Substitutions in a nanobody designed against the recombination enhancement RecA-dependent nuclease

A lone tryptophan marked the site where this nanobody met its target, the recombination enhancement RecA-dependent nuclease. All structures and changes in binding described here were computed, and none was measured.

The target sequence was: MRKDEKEHIEKVVSLGCIVCSGWGIQDSPAEAHHIGNGTMGKKASNFEVIPLCPAHHRLGGYGVAVHAGRKAFESAYGTERELLEIVLEKINE

The starting nanobody was: QLQLVESGGGLVQAGGSMRLSCAASRNIFSYVVGWHRQAPGKQRELVAKIFVKMTAYADSVKGRFTISRDNTKNTVYLQMNSLKVEDTAVYYCAAKKAGETETYWGQGTQVTVSS

Predicted starting complex, target first:
Amino acid sequence: MRKDEKEHIEKVVSLGCIVCSGWGIQDSPAEAHHIGNGTMGKKASNFEVIPLCPAHHRLGGYGVAVHAGRKAFESAYGTERELLEIVLEKINE
Amino acid sequence: QLQLVESGGGLVQAGGSMRLSCAASRNIFSYVVGWHRQAPGKQRELVAKIFVKMTAYADSVKGRFTISRDNTKNTVYLQMNSLKVEDTAVYYCAAKKAGETETYWGQGTQVTVSS
């Protein structure tokens, strides 16, 4: 992983969970979630990451964690692309 | 500066319906937008809020009020059904960019529910 990619991911994670923070919950430590699915065999970009707490990333059930069901997650919170747009706006201020 | 203008308030009979609109001067997609209300002699309280697709409601309005948004018009709505006299208040639109401290407020619109 290149230095600029690592620095970007660290900055994204430092924002805390975008779902929790958008809701006004502070201090929600996040993991990096790569959006996209490698359509046409392309690898997920290290610049297209959103910060999700363990519950919203992988440990919550269907309708809570993105890994438990992306469509259900997106129905509840917003699409991965919508959330990424908010994250990138905050990073690039 | 973000400017917010509420409209749609007025007088309505108990059991009736009314829709409030909050028009923003620019795109508010990345903002948490809420409706608050303040009845005479009471503190301002959150009624409903929306962030992307997430919504929440005060217990007193749950099932009767619906917050929604139209991003093409930079407008957030509050649909109020089964109105009660207790819903009488000045209703304010508020917006805050997620993670920031500044809240932008509209001037308010009066809702009066008569029995």

Numbering ran sequentially along each chain, following no antibody scheme. At the start, the binder's CDR2 residues K49, F51, M54 and A56 surrounded the tryptophan, target W23, while CDR1 and CDR3 met the target helix carrying E82, I86, E89 and K90. Each variant was made from the current lead, initially this nanobody, and compared with it.

Where T to I at position 55 and K to R at position 96 were made, predicted affinity climbed steeply. In CDR2, position 55 only grazed target W23 with either residue. In CDR3, K96 had lacked a steady partner, whereas R96 hydrogen-bonded to the backbone of target G22. Arginine's reach and multiple donors suit backbone carbonyls and may explain the gain, although neither substitution was tested alone. Both were carried forward.

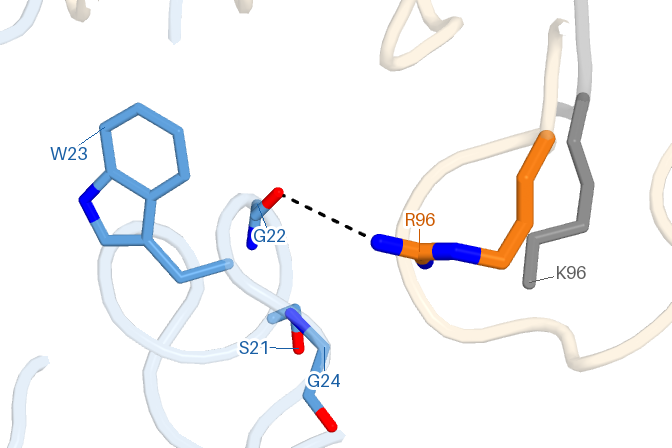
K to R at position 96 beside target S21, G22, W23 and G24, with the old side chain gray, the new one orange and target residues blue. The close-ups each come from a single predicted structure, whose polar contacts are dashed; the text follows the consensus of the predictions, so the two can differ.

Our model suggested that K to R at position 49 severely hindered recognition of the target. This CDR2 residue still lay against target W23, but binder R96 and A98 lost their hydrogen bonds to target G22 and K90, respectively. The bulkier side chain may have shifted the nanobody enough to disturb CDR3. K49 was retained.

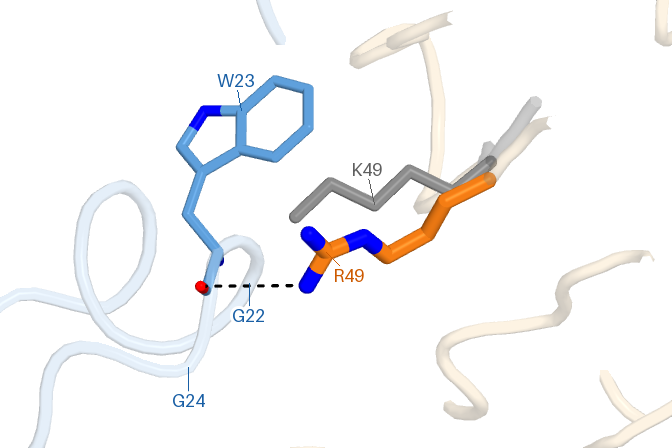
K to R at position 49 beside target G22, W23 and G24.

With V to A at position 32 in place, the nanobody was predicted to bind far better. In CDR1, V32 had pressed against target G22, which A32 only brushed, and binder R96 gained a hydrogen bond to the backbone of target S21. Removing bulk probably let CDR3 settle against this helix. The variant became the current lead.

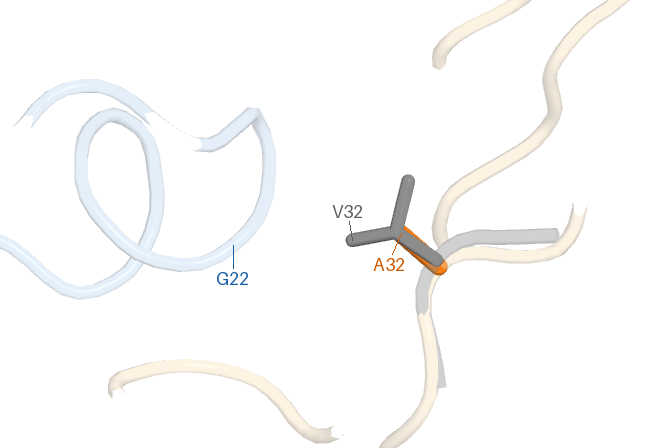
V to A at position 32 beside target G22.

Where K to Y at position 49 was made, computed affinity fell sharply. Binder K49 had rested on target W23 and hydrogen-bonded to its backbone, while the variant could not be placed reliably on the target. Together with the arginine result, this suggested a space suited to lysine's slender chain and small charged tip. The substitution was discarded.

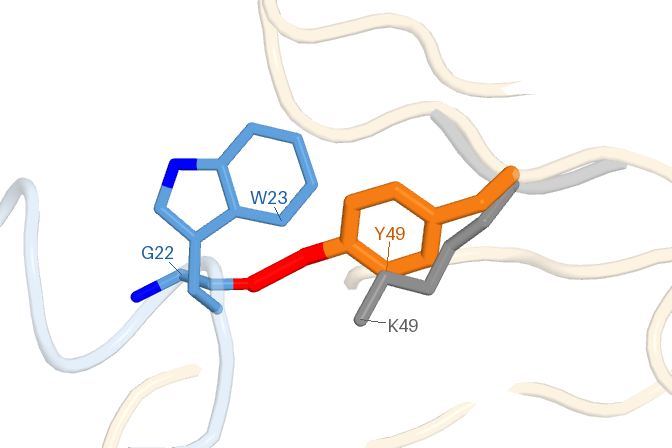
K to Y at position 49 beside target G22 and W23.

The model indicated that M to L at position 54, with K to R at position 97, hindered recognition. In CDR2, L54 still touched target W23 and Y77 but no longer reached V19. In CDR3, R97 kept the salt bridge to target E93 and added another to E89, yet came near the positively charged target K90. Either lost packing or repulsion could have been responsible, and neither substitution was kept.

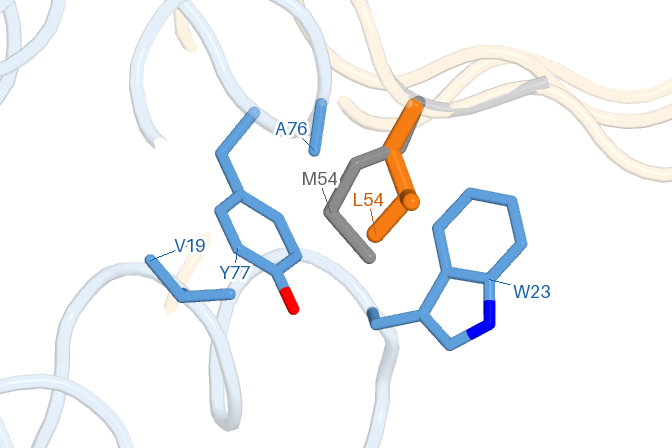
M to L at position 54 among target V19, W23, A76 and Y77.

With S to R at position 30 and M to F at position 54, the nanobody was expected to bind far worse. Binder S30 had touched target I86 and hydrogen-bonded to E89, and binder M54 had nestled among target V19, W23 and Y77. Both replacements were bulkier, but no trustworthy arrangement of the complex emerged, so crowding remained a conjecture. The current lead stood.

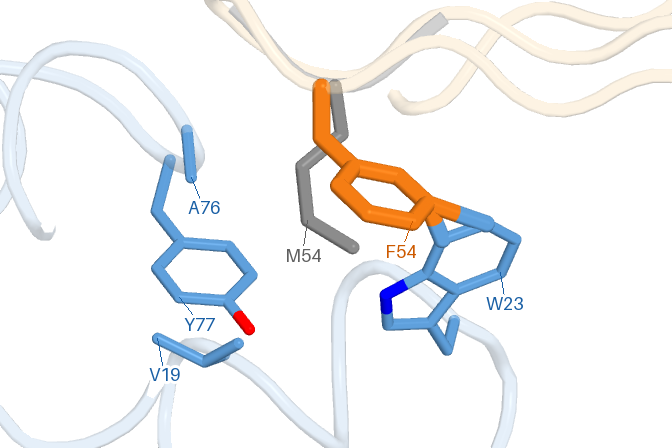
M to F at position 54 among target V19, W23, A76 and Y77.

Where F to Y at position 29 accompanied V to M at position 52, predicted affinity dropped steeply. In CDR1, Y29 stayed against target E85 and I86 but lost E82. In CDR2, M52 kept target E82 and exchanged Y77 for L83 and I86. The longer side chain may have fitted less well than valine, but the two effects could not be separated. Both substitutions were set aside.

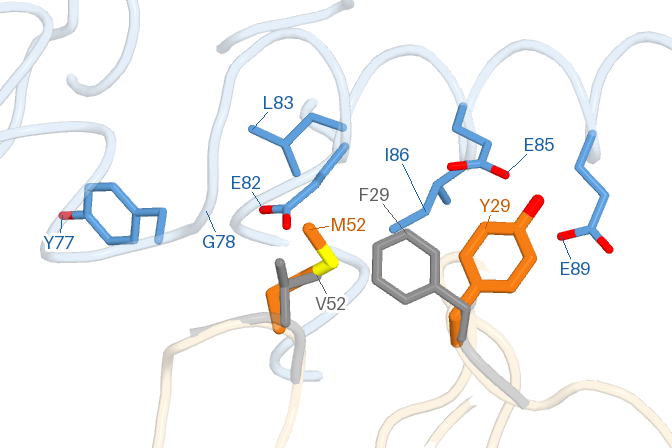
F to Y at position 29 and V to M at position 52 near target Y77, E82, L83, E85 and I86.

Our model suggested that F to W at position 29, with R to P at position 96, greatly impaired recognition. Binder W29 only skimmed the helix on which F29 had rested, and P96, unable to donate hydrogen bonds, lost those to target S21 and G22. Binder V52, K53 and K97 also lost interactions with target E82, Y77 and E93, respectively, implying a wider displacement. The variant was dropped.

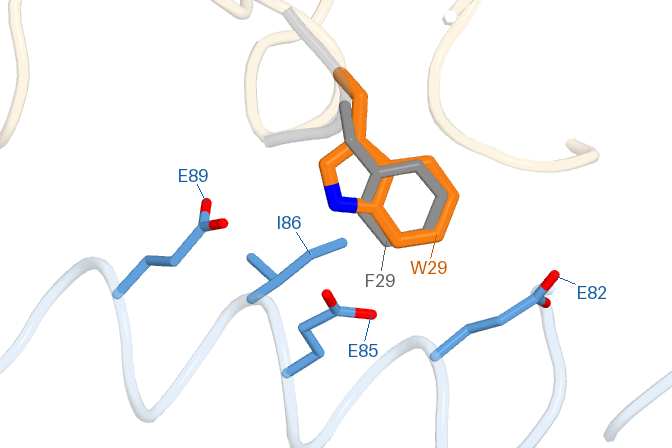
F to W at position 29 near target E82, E85, I86 and E89.

With F to Y at position 29 and S to R at position 30 in place, modelled binding was far weaker. Binder R30 formed a salt bridge with target E89 in place of serine's hydrogen bond, but binder Y29 lost target E85 and I86, and binder R96 lost its bond to target S21. The new charge pair apparently could not compensate, and the current lead was unchanged.

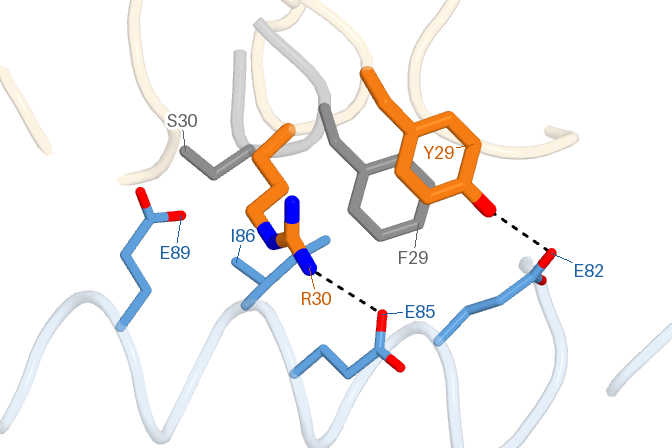
F to Y at position 29 and S to R at position 30 near target E82, E85, I86 and E89.

Where A to I at position 98 and G to F at position 99 were made, predicted affinity rose. Both CDR3 positions had scarcely reached the target. Now I98 rested on target S21 and I86, while F99 lay among target L15, I18, S21, P51, V87 and K90 and hydrogen-bonded to S21 through its backbone. Other contacts shifted: binder T101 reached target Q26, for example, while binder R96 lost its bond to target G22. Covering a largely hydrophobic pocket probably outweighed the losses, though the credit belonged to the pair. This variant became the current lead.

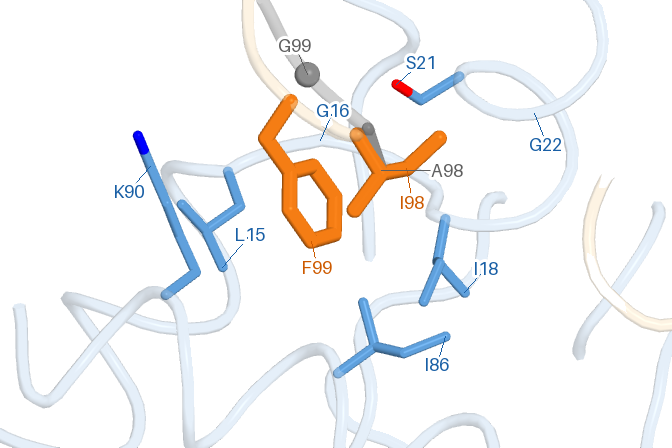
A to I at position 98 and G to F at position 99 among target L15, I18, S21, I86 and K90.

The model indicated that M to A at position 54 had little effect on recognition. Binder A54 lost target V19 and G22, kept W23 and Y77, and formed a hydrogen bond between its own backbone and that of target A76. Binder F51 moved from target I18 and I86 onto V19 and W23, perhaps making up for the missing bulk. The current lead kept M54.

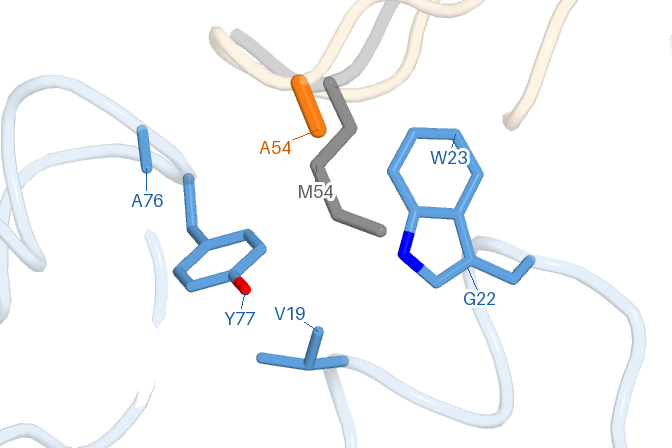
M to A at position 54 among target V19, G22, W23, A76 and Y77.

With F to N at position 29, the nanobody was predicted to bind about as well as before. Binder F29 had leaned on target E82 and I86, whereas N29 only grazed I86, and binder S30 lost its packing there too. The ring therefore seemed to contribute little in this background. The substitution was not adopted.

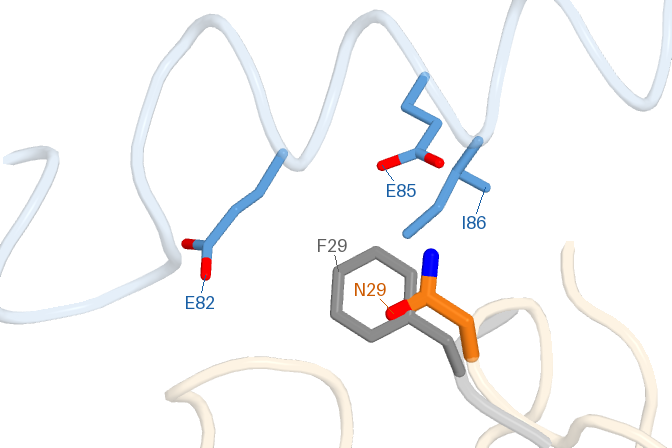
F to N at position 29 near target E82, E85 and I86.

Where F to Y at position 29 was made alone, computed affinity was essentially preserved. Binder Y29 kept target I86 and lost E82. This cast suspicion on M52 and R30 in the earlier tyrosine variants, although those had been built on a different lead. F29 remained.

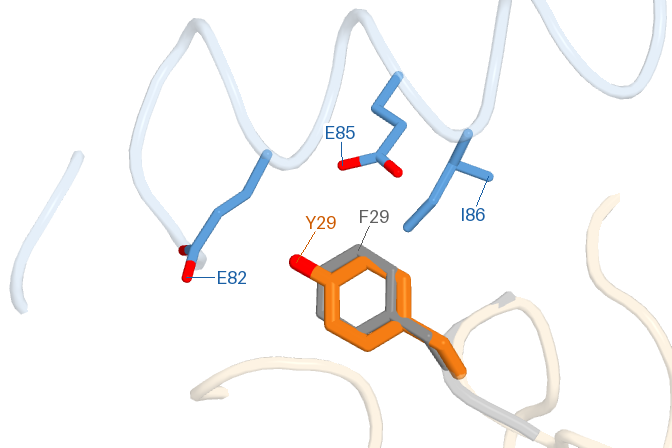
F to Y at position 29 near target E82, E85 and I86.

Our model suggested that F to N at position 29, combined with V to G at position 52, hindered recognition. Binder N29 again made only glancing contact. G52 lost valine's hold on target Y77 and E82, and neighbouring binder K53 lost its backbone hydrogen bond to Y77. Since N29 alone had been tolerated, glycine was the likely cause, perhaps through lost packing and a looser loop. The pair was discarded.

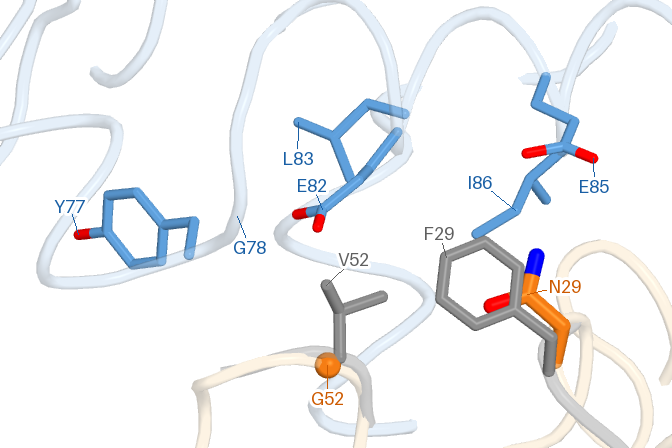
F to N at position 29 and V to G at position 52 near target Y77, E82, E85 and I86.

With M to I at position 54 and I to V at position 55 in place, the nanobody was expected to bind worse. Both residues kept their target partners, so local contacts did not explain the result. Farther away, binder F99 lost its hydrogen bond to target S21 and its contact with P51, and binder T101 left target Q26. Neither substitution was retained.

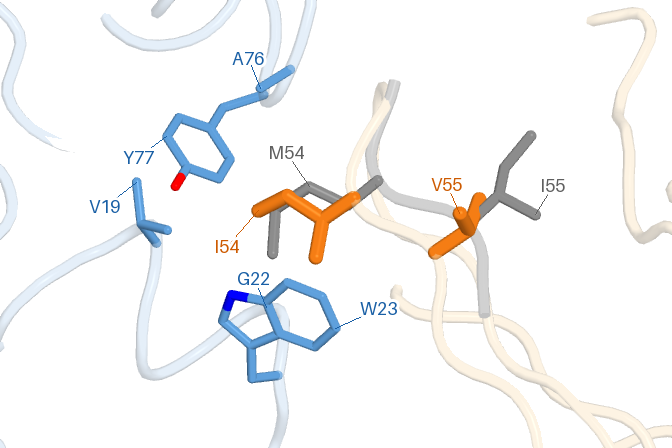
M to I at position 54 and I to V at position 55 near target V19, G22, W23 and Y77.

Where F to D at position 29 and F to W at position 99 were made, predicted affinity held roughly steady. Binder W99 kept phenylalanine's contacts, reached target I86 and hydrogen-bonded to the backbones of target L15 and G16. Binder D29 hardly met the target and placed a negative charge near an acidic helix. The effects may have cancelled, or both may have been small. The current lead stood.

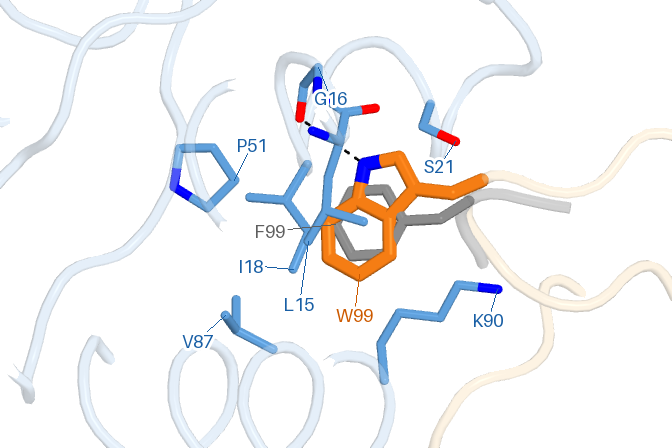
F to W at position 99 among target L15, G16, I18, S21, P51, V87 and K90.

The model indicated that I to Y at position 98, with E to H at position 100, strongly hindered recognition. In CDR3, H100 replaced a salt bridge to target K90 and a like-charge approach to E93 with hydrogen bonds to both. Y98 kept target I86 but moved from S21 onto I18 and G22. Binder F51 lost target I18 and I86, and binder K49 lost its bond to target W23. The tyrosine may have crowded CDR2, though the lost salt bridge could also have mattered. The variant was rejected.

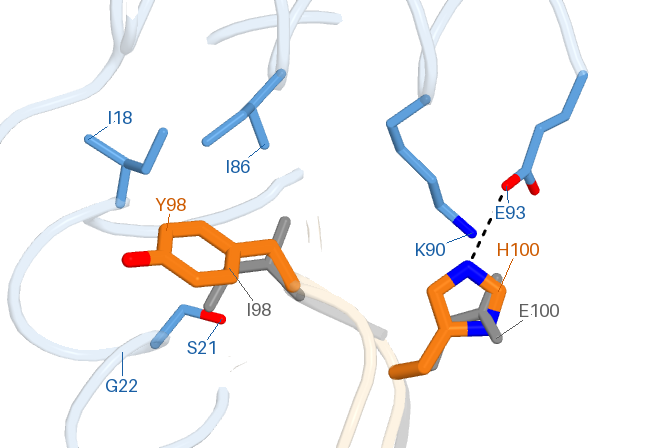
I to Y at position 98 and E to H at position 100 near target I18, S21, G22, I86, K90 and E93.

The best design overall carried V to A at position 32, T to I at position 55, K to R at position 96, A to I at position 98 and G to F at position 99. It was predicted to bind far better than the start, through a confidently modelled interface.

Its sequence was: QLQLVESGGGLVQAGGSMRLSCAASRNIFSYAVGWHRQAPGKQRELVAKIFVKMIAYADSVKGRFTISRDNTKNTVYLQMNSLKVEDTAVYYCAARKIFETETYWGQGTQVTVSS

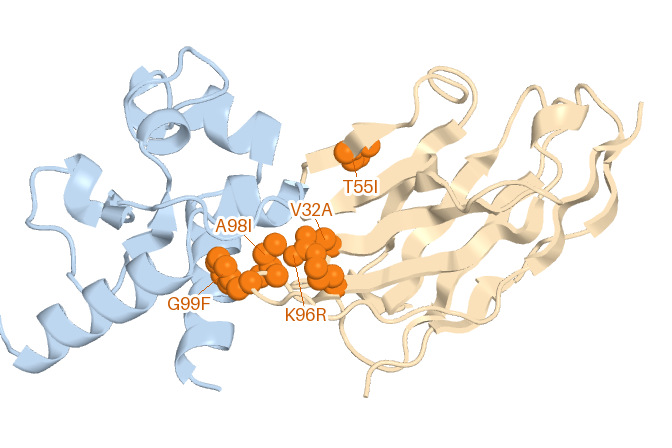
The final complex, with the target pale blue, the binder pale orange and side chains that differ from the start as orange spheres.

Overall, the predictions favored a binder that held target W23 and Y77 with CDR2 while CDR3 covered the pocket lined by target L15, I18 and V87. The clearest preferences in the binder were for lysine at position 49 and a small side chain at 32. Paired substitutions further supported compact valine at 52, arginine at 96 to reach the target backbone (introduced with isoleucine at 55), and aliphatic bulk at 98 beside an aromatic ring at 99. Position 29 was permissive in the final background, and 54 accepted methionine or alanine. The predictions argued against arginine or tyrosine at 49 and, on the less certain evidence of pairs, against arginine at 30, glycine or methionine at 52, branched or aromatic residues at 54, proline at 96 and tyrosine at 98.